# A minibinder against an Asp23/Gls24 family protein

Our starting design is a 68-residue minibinder that lays its fourth strand along a strand of the target and rests its helix on a neighbouring patch. The target is an Asp23/Gls24 family envelope stress response protein from Eubacteriales, or possibly one domain of it.

Target: MERRPIYPETEVSSSGSCIISERVLASIASTAASEVEGVASLAKHTHIKGLFSQQRVARSVVITSDENELILDLYVNLNMGCHIPTVAGAIQKNVKEAIQSMTGRVVTRVNVHVANVALETQEA

Starting design: MIKVETIFKIENKGRTLELKKIIIEEDGDEDYYYELKLTMADGDVITFYFQDPKAYKDILSFLEVVNN

Predicted structure:
Amino acid sequence: MERRPIYPETEVSSSGSCIISERVLASIASTAASEVEGVASLAKHTHIKGLFSQQRVARSVVITSDENELILDLYVNLNMGCHIPTVAGAIQKNVKEAIQSMTGRVVTRVNVHVANVALETQEA
Amino acid sequence: MIKVETIFKIENKGRTLELKKIIIEEDGDEDYYYELKLTMADGDVITFYFQDPKAYKDILSFLEVVNN
């Protein structure tokens, strides 16, 4: 049983690229992460002193893809007082499901980076 | 220059908890932060970044995940 042909722009290959670009993957991941309860926002990766200077990435989603793996690194701010391991696990699950459901790409790993480091600023 | 020092690494039931100190030196300036990394049995990673060593409340929360 064949699926309806995807219209040509989604199958345009550039140099061995997949059907879906990294920018689209990042958009799907951003949306899926934002849907999880406890996520305040995607981090701008400039909130941790020194942490992002080495990466030089201005985005909240970093995609690493090689011949066998699709790895996503997500930088997020969580609501104050949330249970970080629980919320991070929900992010990982929702992002994997969204990427796999919408693109068919198998996600090897979703790494969640909690960027709000100043716990003392959580006080009201 | 960036130096990475592993402070501890604990493994239990396929899960790993690793605390690292990342030291950044730039022309006489020295800064650091800690990276607490929990690797789940399926390979997924949760990383928490902090500078204040008194953030151990979150560290204890991660330790509970590894020990359970």

Nobody has measured binding here; every structure and outcome is a computed prediction.

Binder Val45 and Thr47 form backbone hydrogen bonds with the target strand at Val112 and Val114. The binder's helix meets target His83, Ile84 and Pro85, while binder Tyr49 reaches target Ile48, Leu51 and His113. Each design is made from the best so far, the template, and compared with it.

## The pairing strand and its surroundings

Is the Q51R design predicted to bind better than the template, worse, or the same?

Result: Worse. Binder Gln51 sits in a loop with no steady target contact, yet with arginine there the complex cannot be modelled confidently. The contacts do not explain why.

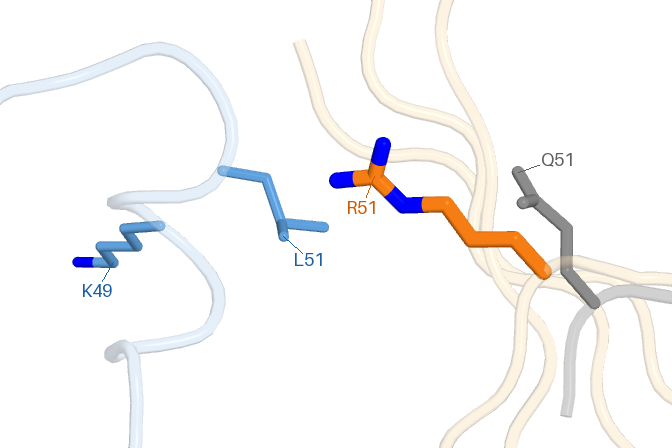
Q51R near target Lys49 and Leu51, with the old side chain gray, the new one orange and target residues blue. In every panel, a dashed line is a polar contact in that particular model; the text follows the consensus of the predictions, so the two can differ.

How does D31E with V45Y stack up against the template on predicted binding?

Result: Behind it. Binder Asp31, on the third strand, has no steady partner, whereas Val45 lies against target Asn111 and bonds through its backbone to Gln92 and Val112. The new design has no reliable placement. Tyrosine may be too bulky here, but the two swaps cannot be separated.

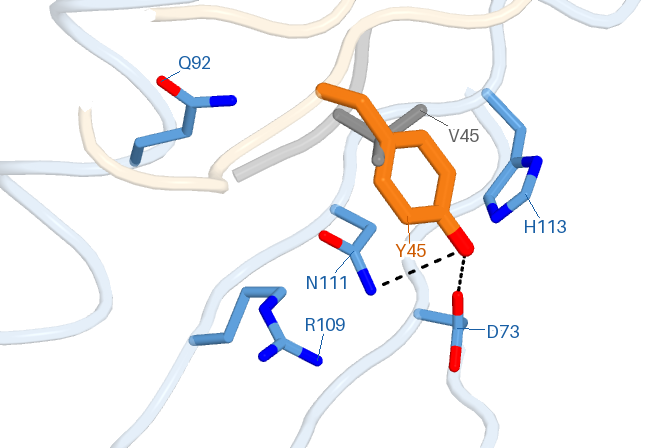
V45Y among target Asp73, Gln92, Arg109, Asn111 and His113.

What does D44N do to predicted affinity?

Result: Raises it greatly. On the pairing strand, Asp44 touches target Gln92 and forms a salt bridge with Lys96. Asn44 instead hydrogen-bonds to the backbone of target Val110, and binder Ser61 settles against target His83 and Pro85. An amide can donate a hydrogen bond where a carboxylate cannot, which may secure this end of the strand. D44N joins the template.

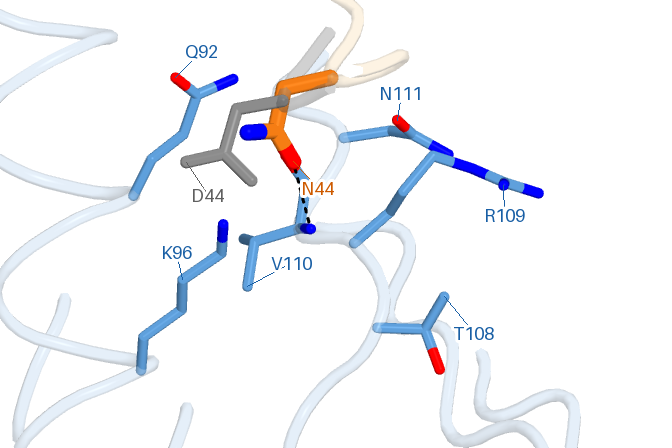
D44N with target Gln92, Lys96 and Thr108 through Asn111.

## The helix face

Is predicted binding preserved, improved or reduced following S61D?

Result: Sharply reduced. The binder's small Ser61 fits against target His83 and Pro85; with aspartate, no trustworthy arrangement emerges. Pressing a charge against this patch probably carries a cost in lost hydration.

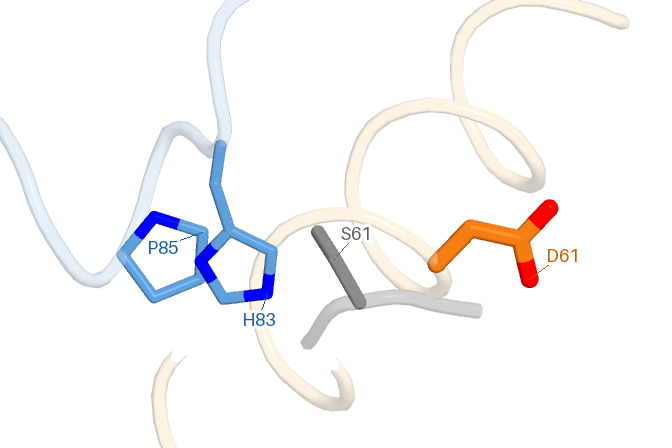
S61D laid onto the earlier pose, beside target His83 and Pro85.

## Side chains on and around the pairing strand

Which label fits the prediction for V45A with Q51R: beneficial, detrimental or neutral?

Result: Strongly detrimental. Alanine trims the binder side chain that touches target Asn111, arginine replaces the noncontacting Gln51, and the docking becomes uncertain. Either swap could be responsible.

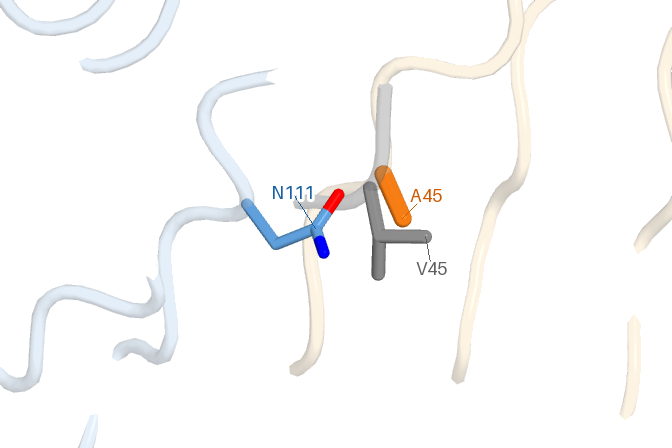
V45A, from the paired swap, beside target Asn111.

Is the binder expected to bind better with V45A alone?

Result: No, far worse. Shortening binder Val45 is enough to leave this template without a dependable pose. Lost packing against target Asn111 may matter, at least in this sequence context.

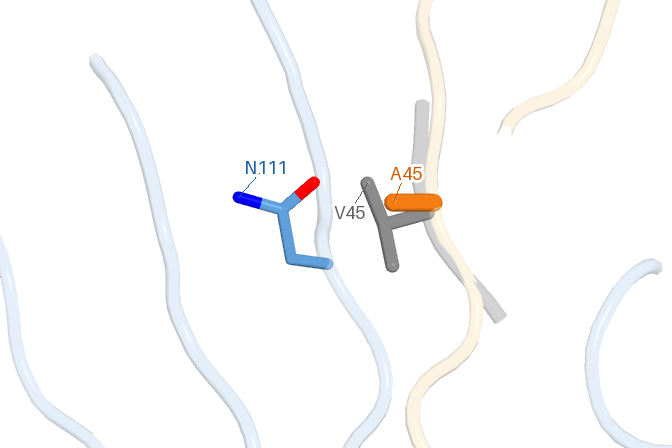
V45A beside target Asn111.

Is F48Y with Y49H better, worse or the same for modelled binding?

Result: About the same. Binder Tyr48 keeps phenylalanine's contacts with target Ile84 and Val114 and adds Asn116. Binder His49 retains the backbone bond to target Val114 but loses the packing that tyrosine has in this template with Leu51, Phe52 and Ala115. Binder Tyr33 also leaves target Leu51. Gains may offset losses, or those contacts may be dispensable. The template stays.

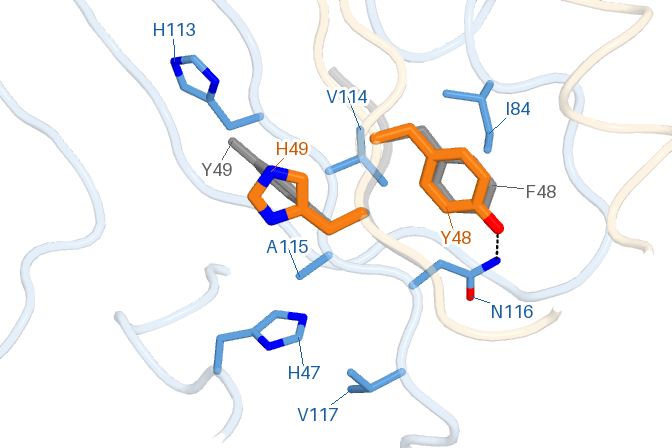
F48Y and Y49H with target His47, Ile84 and His113 through Val117.

How does D31W with Q51I compare with the template on predicted binding?

Result: Far behind it. Neither original binder residue holds the target steadily, yet the new design cannot be placed with confidence. Exposed hydrophobic groups might be unfavorable, though the contacts offer no explanation.

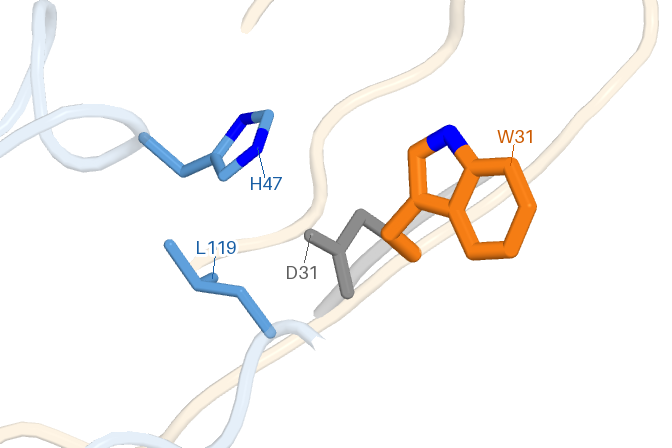
D31W laid onto the earlier pose, near target His47 and Leu119.

What do F48M and Y49A together do to computed affinity?

Result: They lower it. Binder Met48 still touches target Ile84 and Val114. Binder Ala49 makes backbone bonds to target Val114 and Asn116 but has none of tyrosine's packing. His49 also lacks that packing and fares better, so perhaps the cost lies in removing both rings.

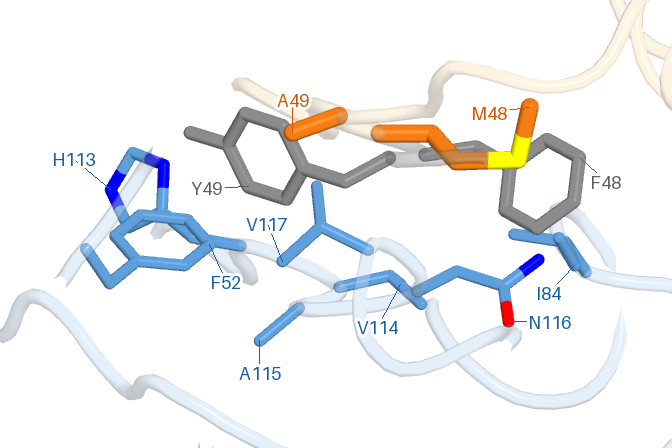
F48M and Y49A with target Phe52, Ile84 and His113 through Val117.

Is predicted binding preserved, improved or reduced following V45A with A55H?

Result: Improved. Binder Ala45 gives up its packing against target Asn111 but keeps backbone bonds to Gln92, Asn111 and Val112. Binder Asn44 gains a hydrogen bond to target Lys96, binder Asp31 meets target Lys49, and binder Thr47 stops touching target His113.

V45A alone does badly on this same template, so His55 makes the difference in alanine's company. Yet this binder loop position has no steady target contact before or after, so any effect is presumably indirect. Both swaps enter the template.

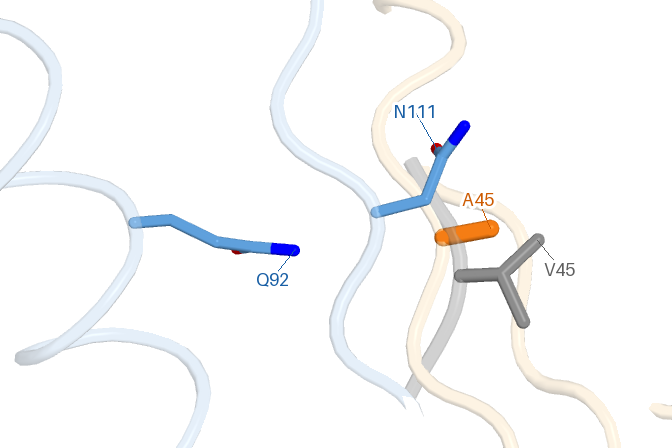
V45A with target Gln92 and Asn111.

## The helix and the patch around target Ile84

Is Q51K with S61D predicted to be beneficial, detrimental or neutral?

Result: Strongly detrimental. Binder Gln51 has no steady contact to lose, but Ser61 rests on target His83 and Pro85, and the altered binder finds no convincing position. This echoes S61D alone, although lysine may contribute.

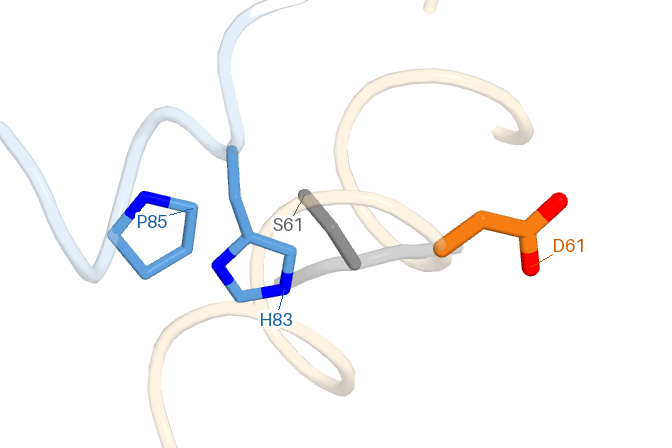
S61D superimposed on the earlier pose, with target His83 and Pro85.

Does the modelled binder bind better with D58Q?

Result: No, much worse. Asp58 on the binder's helix lies against target Ile84, while Gln58 has no lasting contact. The binder shifts: its Ser61 leaves target His83 and Pro85, and its Tyr49 trades target Leu51 for Tyr75. New contacts with target Gln92 and His113 do not appear to compensate. Aspartate's shorter reach or its charge may help seat the helix.

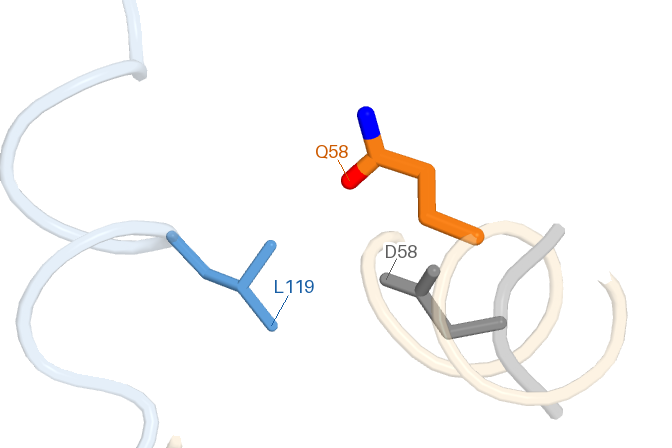
D58Q near target Leu119, with the old binder laid onto the new pose.

Is M40D with S61D predicted to be better, worse or the same?

Result: Far worse. Binder position 40, on the third strand, has no steady target contact either way. The pose moves, and Asp61 lacks serine's contacts with target His83 and Pro85. Binder Asp58 and Asp31 lose target Ile84 and Lys49 respectively, while the pairing strand gains packing with target Asn111 and His113. Asp61 plausibly unseats the helix, though M40D could also disturb the fold.

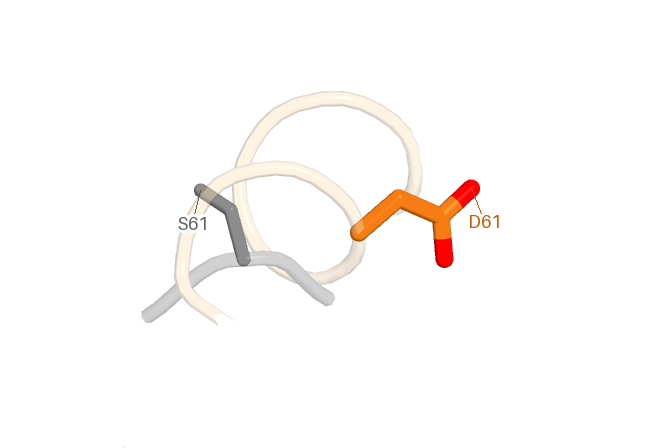
S61D with the old binder laid onto the new pose and no target residue close enough to draw.

How does K3R with D58Q stack up on expected binding?

Result: Far behind the template. Binder Lys3, on the first strand, makes no steady target contact, while Asp58 touches target Ile84. With both replaced, the binding mode is unresolved. D58Q could suffice, given its effect alone.

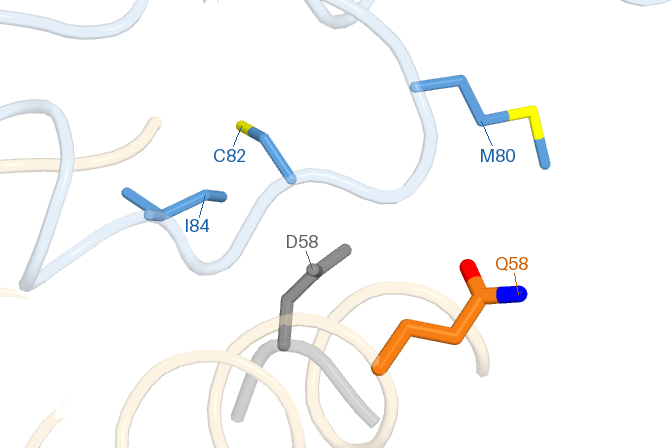
D58Q laid onto the earlier pose, near target Met80, Cys82 and Ile84.

## The binder's second and third strands

What does T16I do to predicted affinity?

Result: Nothing meaningful. Neither threonine nor isoleucine at this second-strand position steadily engages the target, which probably explains the tolerance. The template is unchanged.

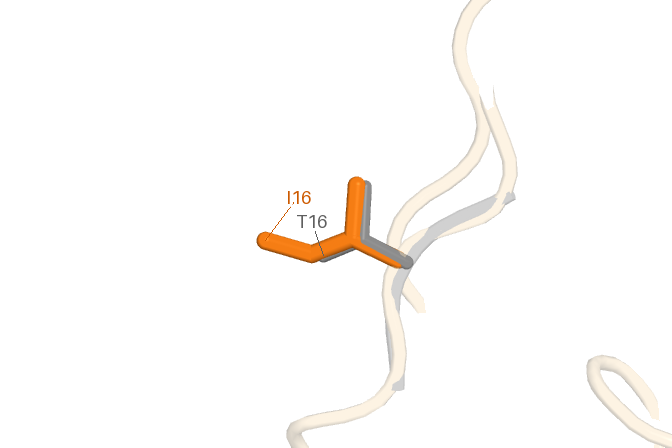
T16I, with no target residue close enough to draw.

Is computed binding preserved, improved or reduced following Y32F?

Result: Preserved. Neither ring at this third-strand position holds the target. Neighbouring binder Asp31 loses its contact with target Lys49, suggesting that contact matters little. The swap is not kept.

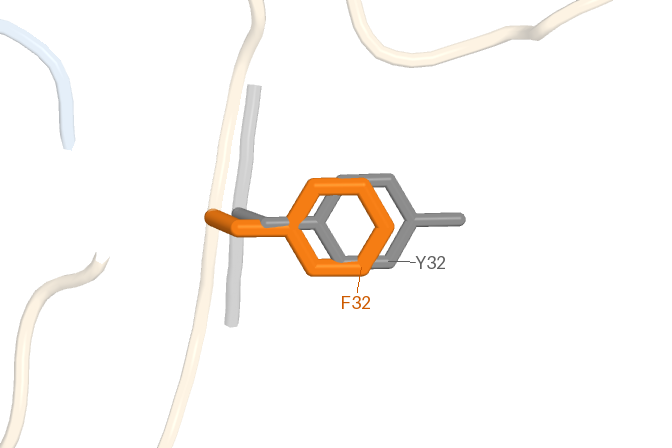
Y32F, with no target residue within drawing range.

## The whole interface

The best design carries D44N, V45A and A55H. It is predicted to bind far better than the start, with a confidently modelled interface.

Final design: MIKVETIFKIENKGRTLELKKIIIEEDGDEDYYYELKLTMADGNAITFYFQDPKHYKDILSFLEVVNN

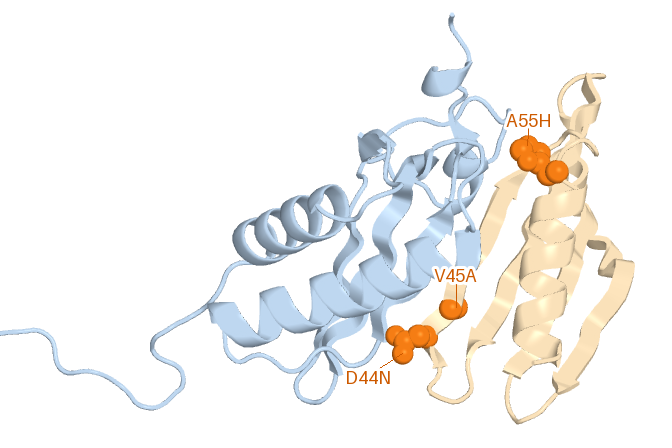
The final complex, with the target pale blue, the binder pale orange and the changed side chains as orange spheres.

So what does this target want? The predictions favor a binder strand whose positions 45, 47 and 49 pair with the backbone of target Val112 and Val114. At binder position 44 they prefer an amide, able to hydrogen-bond to target Val110 and Lys96. Binder position 45 suits valine, or alanine accompanied by His55. Rings at binder positions 48 and 49 fare better than methionine and alanine together.

On the binder's helix, the predictions favor Asp58 against target Ile84 and a small, neutral Ser61 against target His83 and Pro85. Binder Phe62 and Val65 add hydrophobic packing there, though neither is varied. The predictions discourage aspartate at binder position 61, glutamine at 58 and arginine at 51. Every design that replaces Gln51 falls behind, although most carry another swap, so a position without steady contacts is not automatically free to change.